What makes a binder better against PmrB?

The target is the histidine kinase domain of the sensor protein PmrB from Pseudomonas aeruginosa.

Target sequence: DAAHEIRTPLASLRTHAQVALRSEDPKAHARGLLQVSRSVERISTLMEQILLLARLDGDALLEQFHPVNLATLAEDVLSELARQAIDKDIELSLHQETVYVMGIDLWLKAMVGNLVGNALRYTPAGGQVEIRVENRAQHAVLRVRDNGPGVALEEQQAIFTRFYRSPATSSGEGSGLGLPIVKRIVELHFGSIGLGKGLEGKGLEVQVFLPKTQ

Starting binder, a minibinder of 68 residues: MPSSRTRTLYIVLVQDDDGDWTPLRVYAANADEALEEARRLVDDDAALRGAKLGKLTRDGNTLRLSAV

Modelled complex:
């Protein structure tokens, strides 16, 4: 199934290149090269996500665990995804309390980035996305909430399977790897993941519970 | 040099000649100052045509990014 997910963007890449090569307009050649470059970036991202899922099976990763400030990490993700929020006129907010977890900074950042990126992708223009990092008595808690269309109850288990895309929200840009990656990273960090209703009683909330180190 | 006015972070998205957006992080008291500082950073008034701005504000433990 990984091969099928790669074949689709490869077919798009070939189509854009063929259309550009058939044109006699030099501007069409430049636009075609831009589209090819974007397709290559999408393929590279998909490959990195596939490799991440394969690597997270190794016990050697535990030797790289160190204290990570989840609040600072979430702030970094907000800054990195600001363009996407501004482009869609989405209000992106972060409530942060200092809390530390033992983990791998790169993987935890990927977890938060996938959650917020998904929220921004599926929330309509003018909507809202809220990130919360909470220091609870027994857990560090990350919540990502939106006021978008949400996920039907019968689909809530399927969205964690590899390559699943909801028929109601399939826009053609998602790879179906974001939430499976999040689930795997959470498991590696000895946590749990849950779902709830998002903002204003609609949308989706993804809840991640991680053991605290302080 | 601002002395007493409250400054906050603005994210100014500018588009280059290739159509790509580049984010600039600018501390300013308002959107007009943020655009002016962005102009000095890119040294290209044409790149600021159609620029998009986001304002990052802090209220206690909450950061909020909103379009301007």
């Amino acid at each position: 199934d990984a091969a099928h997910e790669i074949r689709t963007p490869l077919a798009s890449l070939r189509t854009h290149a063929q259309v550009a090569l058939r044109s006699e307009d030099p501007k069409a050649h430049a636009r075609g090269l831009l589209q090819v470059s974007r397709s290559v970036e999408r393929i590279s991202t998909l490959m990195e996500q596939i490799l991440l899922l394969a690597r997270l099976d190794g016990d050697a990763l535990l030797e790289q665990f160190h204290p990570v400030n989840l609040a600072t990490l979430a702030e970094d993700v907000l800054s990195e995804l600001a363009r996407q929020a501004i482009d869609k006129d989405i209000e992106l907010s972060l409530h942060q309390e200092t809390v530390y977890v033992m983990g791998i900074d790169l993987w935890l950042k990927a977890m938060v980035g996938n959650l917020v990126g998904n929220a921004l992708r599926y929330t309509p223009a003018g909507g809202q996305v809220e990130i919360r990092v909470e220091n609870r008595a027994q857990h560090a808690v990350l919540r990502v909430r939106d006021n978008g269309p949400g996920v039907a109850l019968e689909e809530q288990q399927a969205i964690f399977t590899r390559f699943y895309r909801s028929p109601a929200t399939s826009s053609g840009e998602g790879s179906g790897l974001g939430l499976p990656i999040v689930k795997r990273i959470v498991e590696l960090h000895f946590g749990s993941i849950g779902l709830g209703k998002g903002l204003e009683g609609k949308g989706l909330e993804v809840q991640v519970f991680l053991p605290k180190t302080q | 040099m601002p002395s007493s006015r409250t400054r906050t972070l603005y994210i100014v998205l500018v588009q280059d000649d290739d159509g790509d957006w580049t984010p600039l992080r600018v501390y300013a008291a308002n959107a007009d100052e943020a655009l002016e500082e962005a102009r000095r950073l890119v040294d290209d008034d044409a790149a600021l045509r159609g620029a998009k701005l986001g304002k990052l504000t802090r209220d206690g433990n909450t950061l909020r990014l909103s379009a301007v």

Every structure and every effect on binding described here is computed from models, and none has been tested in the laboratory.

The first mutant carries three substitutions in the starting binder: L13H, T62M and L63M. They would impair recognition of the target. True?

True, recognition is predicted to be greatly impaired, and the starting binder remains the parent. In the parent, L13 on the first strand packs against the target's R83 and I86. On the fourth strand, L63 packs on the target's E75 and L94 and pairs with L94 through the backbone, while T62 only grazes L94 and H95. The model cannot place the mutant reliably, so its new contacts are unknown. L13H puts a more polar side chain where leucine met I86, which may be part of the cost.

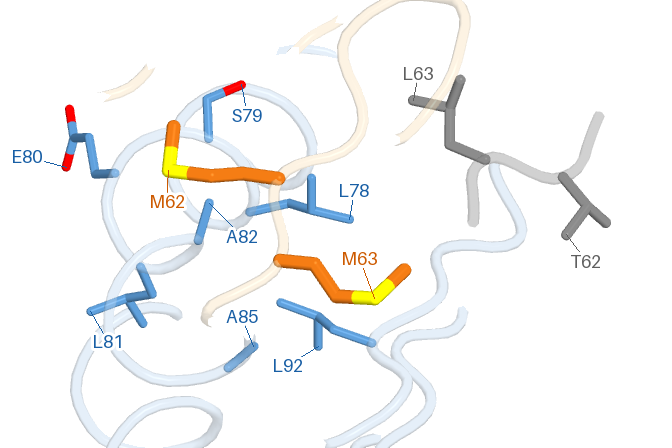
Close-up of L63M and T62M, laid onto the earlier design's pose, with old side chains gray, new ones orange and target residues L78, S79, E80, L81, A82, A85 and L92 blue. These views use one predicted model apiece and draw its polar contacts as dashes; the text counts only contacts that most of the models share.

True or false: compared with the parent, G54S plus R64M changes binding to the target very little.

False; binding is predicted to deteriorate badly, and the parent stands. R64, on the fourth strand, packs on the target's E91 and S93 and forms a salt bridge with E91. G54, on the third strand, makes only slight contact with I86. Methionine has no charge to offer E91, a likely part of the loss, though G54S may contribute too. The mutant's own pose is too uncertain to read.

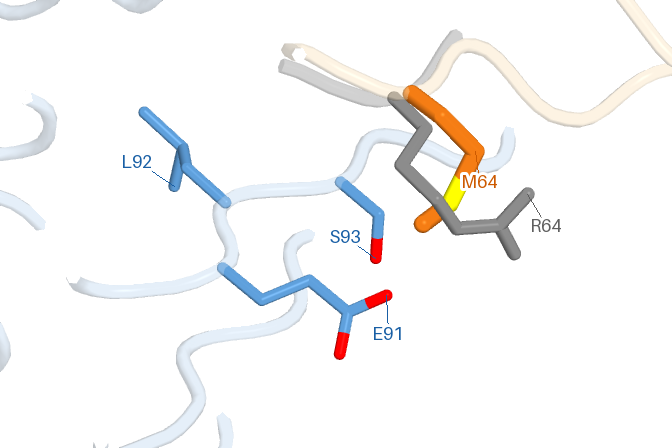
Close-up of R64M with the target's E91, L92 and S93.

Does combining L13Q, R58I and N61S strengthen the binding of the binder to the target?

No, the prediction is weaker binding, by a plain margin, so the parent is kept. R58, on the third strand, forms a salt bridge with the target's E75 and a hydrogen bond with Q96. Isoleucine can do neither, which probably hurts. L13 loses its greasy side chain to a polar one, and N61, in a loop, had paired with Q96 backbone to backbone. With no dependable pose for the mutant, the three effects cannot be separated.

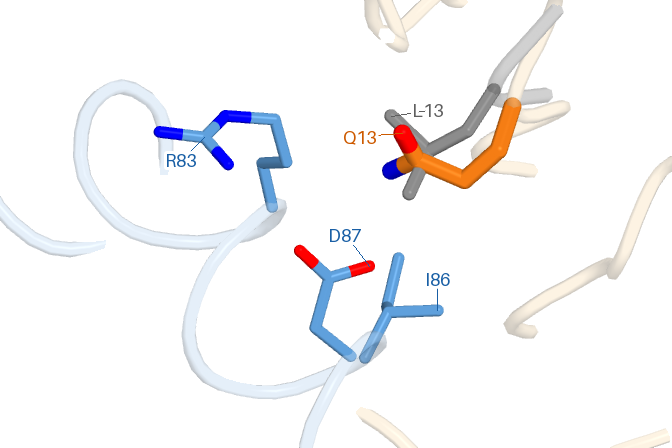
Close-up of L13Q, laid onto the earlier design's pose, with the target's R83, I86 and D87.

Is L63F with A67Q a neutral change as far as binding goes?

No, it's detrimental, and by a large predicted margin; the parent is unchanged. L63 sits against the target's E75 and L94, and A67, further along the same strand, lightly touches D89. Both substitutions bring in larger side chains, and the inference is that this edge has little spare room. No trustworthy arrangement emerges for the mutant, so neither substitution can be singled out.

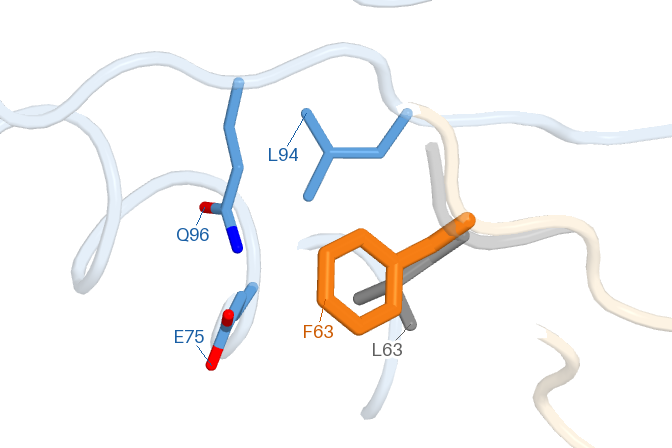
Close-up of L63F with the target's E75, L94 and Q96.

Should I expect N61D, L63F and L65N together to leave binding to the target intact, or change it?

Change it, much for the worse, according to the prediction; the parent carries on. L65 lies on the fourth strand, packed on the target's A82 and I86 and backbone-paired with L92. Asparagine is polar and suits those nonpolar neighbors poorly, a reasonable partial explanation. N61D alters a residue whose listed bond to Q96 runs through the backbone, so its side chain's part is unclear. The mutant's placement is unresolved.

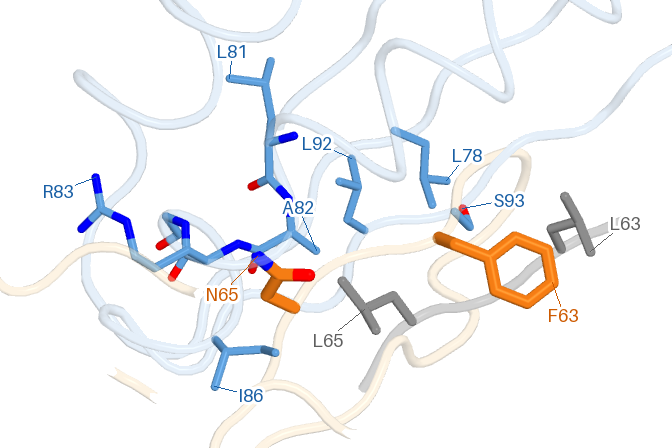
Close-up of L63F and L65N, laid onto the earlier design's pose, with the target's L78, L81, A82, R83, Q84, I86, L92 and S93.

L63F, R64M and L65V, three neighbors in a row on the fourth strand, would impair recognition of the target. True?

True, recognition is expected to be severely impaired, and the parent holds its place. The parent's L63 and L65 pack on the target while R64 pairs its charge with E91. R64M gives up that charge, L63F adds bulk and L65V removes some. The lost charge is the simplest suspect, but the model offers no firm pose and the three changes are not isolated.

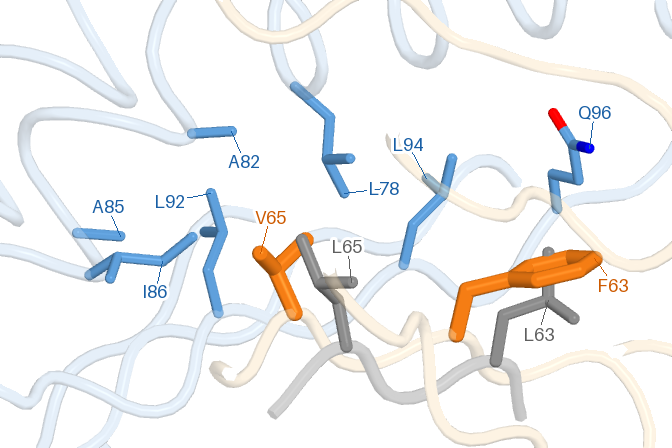
Close-up of L63F and L65V with the target's L78, A82, A85, I86, L92, L94 and Q96.

True or false: compared with the parent, L13V, D43P and S66T together change binding to the target very little.

False; binding is predicted to improve, by a plain margin. All three substitutions are carried forward in the new parent. V13 still packs on the target's R83 but no longer on I86. T66, on the fourth strand, now packs on E91, where S66 had no steady contact. P43, in a loop, touches nothing on the target, as D43 did before it. Elsewhere, I11 and P23 gain packing on S79 and R25 gains a salt bridge with E75, while L63 loses L94 and L65 loses I86. The added charge pairing may help, but no single substitution can claim the gain.

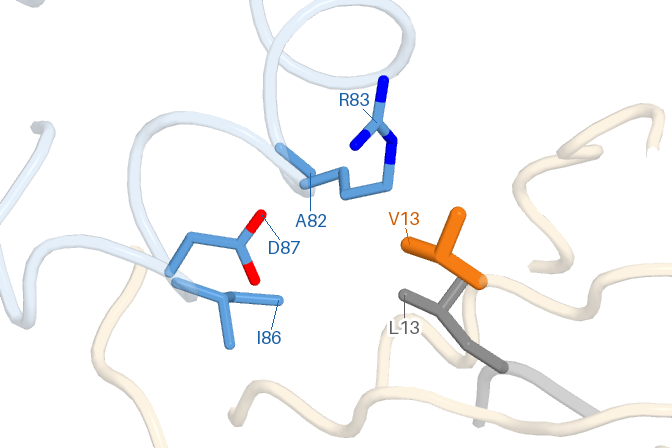
Close-up of L13V with the target's A82, R83, I86 and D87.

Does R58S, R64N and L65R in one mutant strengthen the binding of the binder to the target?

No, binding is predicted to get much weaker, so the parent remains. R58 and R64 had supplied positive charge to the target's E75 and E91, and serine and asparagine carry none. L65 now packs on L78, A82 and L92, and arginine places a charge among those nonpolar residues. Misplaced charge is a likely problem, although the mutant has no reliable pose to confirm it.

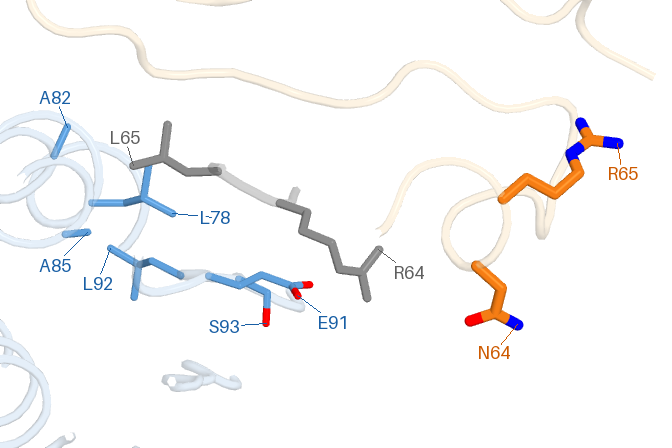
Close-up of L65R and R64N, laid onto the earlier design's pose, with the target's L78, A82, A85, E91, L92 and S93.

Is the set K52A, L65F and A67N a neutral change as far as binding goes?

No, it's detrimental, with a large predicted loss, and the parent stays. K52, on the third strand, packs on the target's R83 and forms a salt bridge with D87; alanine cannot keep that charge pairing, which probably costs something. L65F puts a bulkier ring against L78, A82 and L92, and A67N puts a polar group where alanine packed on I86. The model settles on no clear pose, so the blame is shared.

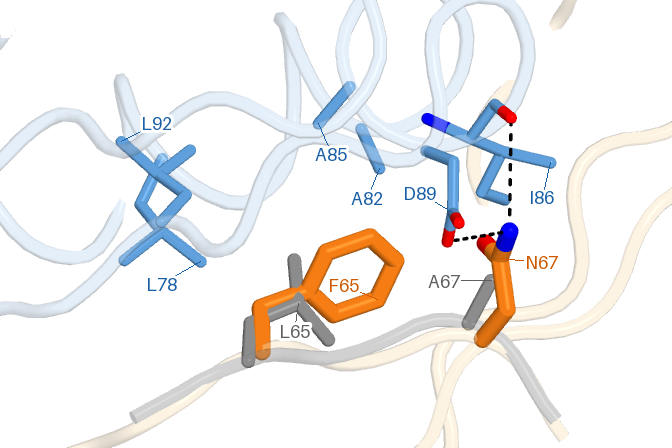
Close-up of L65F and A67N with the target's L78, A82, A85, I86, D89 and L92.

Should I expect I11V, L53Q and N61Y to leave binding to the target intact, or change it?

Change it, far for the worse, by prediction; the parent is retained. I11, on the first strand, packs on the target's S79 and A82. L53, on the third, just brushes I86, and N61 pairs with Q96 through the backbone. N61Y is the largest change in size and may not fit, but I11V and L53Q came with it and the mutant's contacts cannot be read.

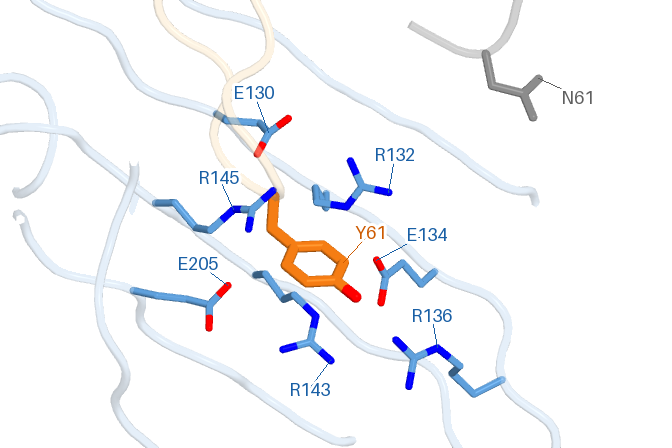
Close-up of N61Y, laid onto the earlier design's pose, with the target's E130, R132, E134, R136, R143, R145 and E205.

L53V and V68A would impair recognition of the target. True?

Not true; recognition is predicted to improve, by a plain margin, and both substitutions join the parent. Yet the changed residues do little at the interface: V53 only skims the target's I86, as L53 did, and position 68, in a loop, has no steady contact before or after. Nearby, K52 gains packing on I86 and L63 gains L78, while R64 no longer packs on E91 but keeps its salt bridge. These small shifts do not clearly explain the gain.

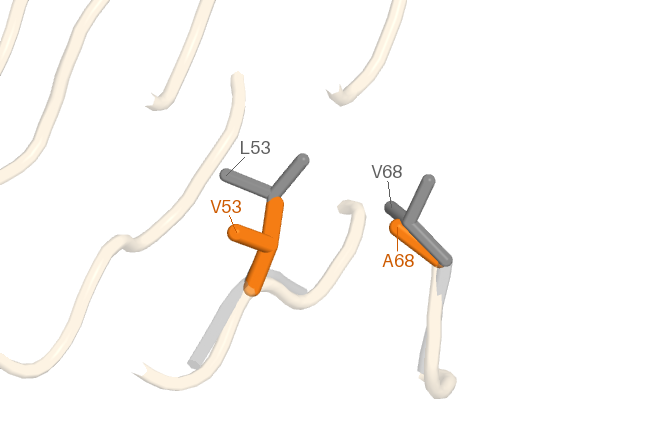
Close-up of L53V and V68A, with no target residue close enough to be drawn.

True or false: compared with the parent, R25L plus L63E changes binding to the target very little.

False; binding is predicted to deteriorate greatly, and the parent is untouched. R25, on the second strand, packs on the target's E75, forms a salt bridge with it and hydrogen bonds to S79; L25 has no steady contact. E63 keeps the backbone pairing with L94 but brings a negative charge close to E75. R58 also loses its hydrogen bond to Q96, though T62 gains one to H95. Removing a positive charge and adding a negative one beside E75 is the likely fault.

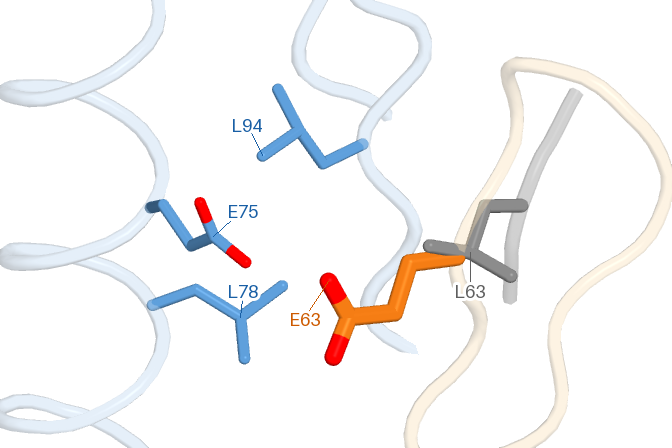
Close-up of L63E with the target's E75, L78 and L94.

Does the trio R25S, L63I and R64M strengthen the binding of the binder to the target?

No, binding is predicted to become much weaker; the parent keeps its place. S25 loses all of R25's contacts with the target's E75 and S79. M64 packs on E91 but cannot form the old salt bridge. I63 keeps E75 and the backbone pairing, exchanging L78 for L94. The binder also shifts on the target, and R58 loses its bond to Q96. Two lost charge pairings offer a sensible, if unproven, reason.

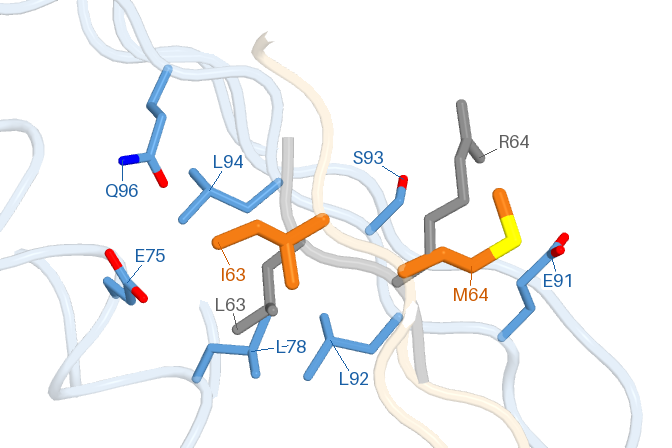
Close-up of L63I and R64M, with the old binder laid onto the new pose, and the target's E75, L78, E91, L92, S93, L94 and Q96.

Is putting tyrosine at three positions, R25Y, T66Y and A67Y, a neutral change as far as binding goes?

No, it's detrimental, and heavily so in the prediction, leaving the parent as it was. Tyrosine lacks the positive charge with which R25 meets the target's E75. At T66, which packs on E91, and at A67, which lightly touches I86 and D89, it is much larger than what it replaces. Lost charge and added bulk both look unfavorable, but the mutant's pose is not well defined.

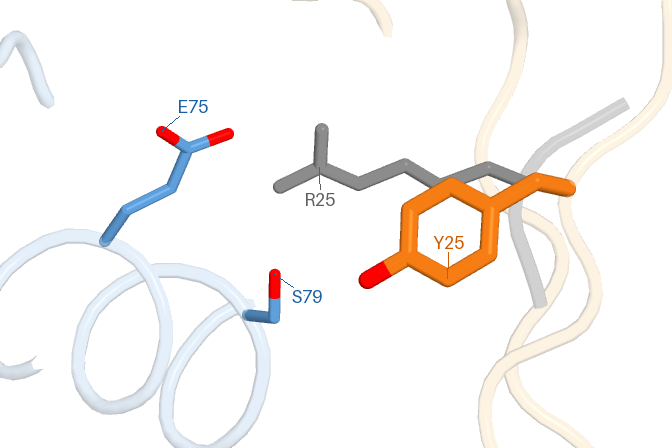
Close-up of R25Y, laid onto the earlier design's pose, with the target's E75 and S79.

Should I expect L56I, L63V and L65I, all swaps between nonpolar residues, to leave binding to the target intact, or change it?

Change it, and much for the worse, the model predicts; the parent survives. L63 packs on the target's E75 and L78, L65 on A82 and L92, and L56, on the third strand, barely meets L78. Greasiness is kept throughout, so the altered side-chain shapes may matter. Without a dependable pose, that remains a guess, and no one swap can be blamed.

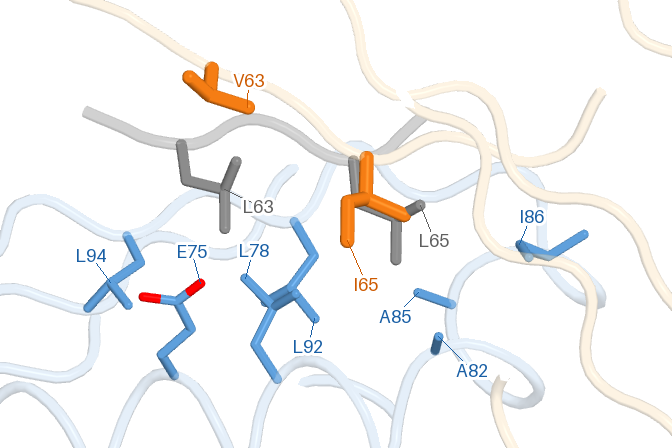
Close-up of L65I and L63V, laid onto the earlier design's pose, with the target's E75, L78, A82, A85, I86, L92 and L94.

M1S, D18A and K52R would impair recognition of the target. True?

Not true; recognition is predicted to improve, by a plain margin, and all three substitutions pass into the parent. A18, in a loop, now packs on the target's L34 and R38 and its backbone hydrogen bonds to Q35, where D18 had no steady contact. R52 keeps K52's packing on I86 and salt bridge with D87. Position 1 touches nothing either way. The new contacts at A18 are the most visible gain, though the three substitutions were not separated.

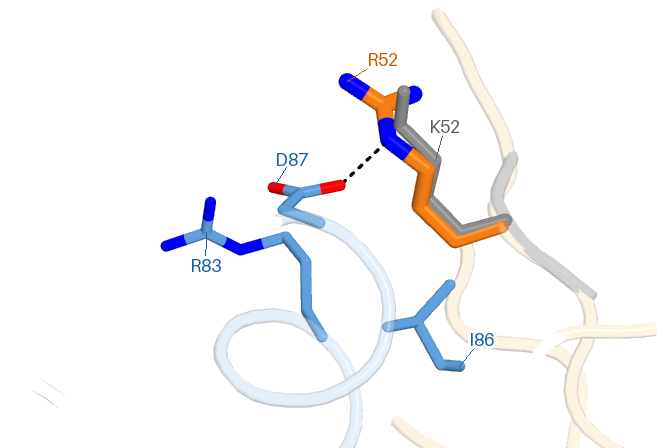
Close-up of K52R, with the old binder laid onto the new pose, and the target's R83, I86 and D87.

True or false: compared with the parent, I11L, L63F and A67D together change binding to the target very little.

False; a large deterioration in binding is predicted, and the parent is kept. I11 packs on the target's S79 and A82, L63 on E75 and L78, and A67 makes faint contact with I86 and D89. A67D sets a negative charge near the target's own D89, which may repel it. L63F adds bulk as well, and the mutant's true contacts stay unknown.

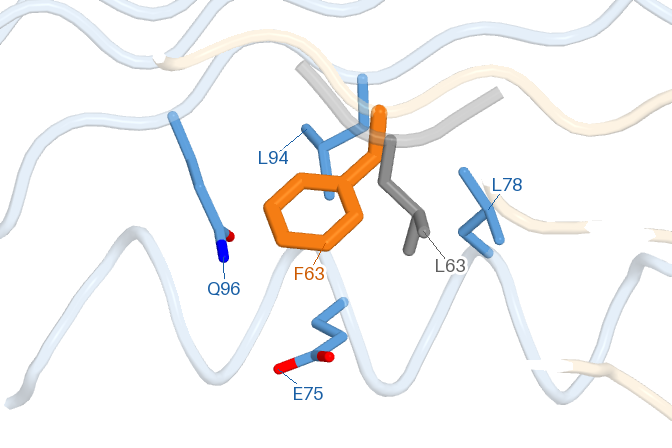
Close-up of L63F with the target's E75, L78, L94 and Q96.

Does A18L, with G54K and L56F, strengthen the binding of the binder to the target?

No, binding is predicted to weaken greatly, and the parent stands. A18 is the small residue resting on the target's L34 and R38, while G54 and L56 barely touch I86 and L78. All three substitutions enlarge the side chain, so crowding is a fair inference. The model finds no convincing pose that would show where.

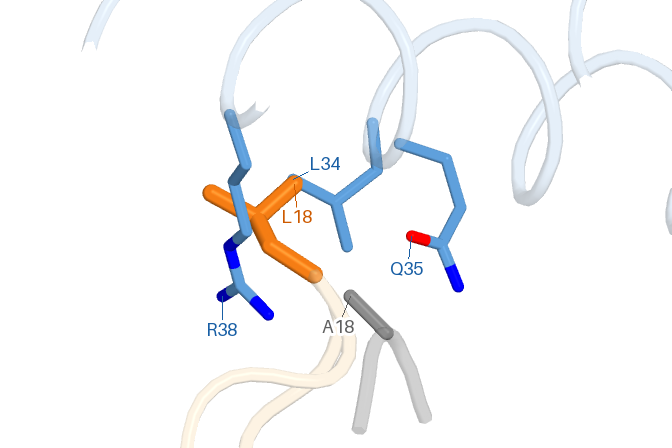
Close-up of A18L, laid onto the earlier design's pose, with the target's L34, Q35 and R38.

Which design is the overall best? It is the last parent, which joins L13V, D43P, S66T, L53V, V68A, M1S, D18A and K52R. It is predicted to bind far better than the starting binder, with a confidently modeled interface.

Final sequence: SPSSRTRTLYIVVVQDDAGDWTPLRVYAANADEALEEARRLVPDDAALRGARVGKLTRDGNTLRLTAA

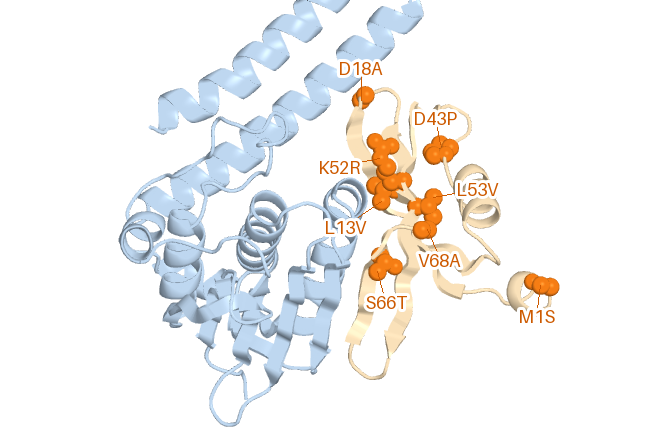
The whole final complex, with the target pale blue, the binder pale orange and the side chains that differ from the start shown as orange spheres.

What, then, does this target want from a binder? The predictions favor a fourth strand that pairs by backbone with the target's L92 and L94, with leucine at 63 and 65; every replacement tried there came in a losing mutant. They favor positive charge facing the target's acids: R25 and R58 toward E75, R64 toward E91, and lysine or arginine at 52 toward D87. On the first strand, I11 and a nonpolar residue at 13 fit best, with valine accepted and histidine or glutamine not. Small residues look safest at 18, 54 and 67, and threonine does better than tyrosine at 66. What to avoid is negative charge near E75 or D89, polar or charged groups at 65, and added bulk along the fourth strand. Since every mutant combined substitutions, these are leanings rather than proofs for any single position.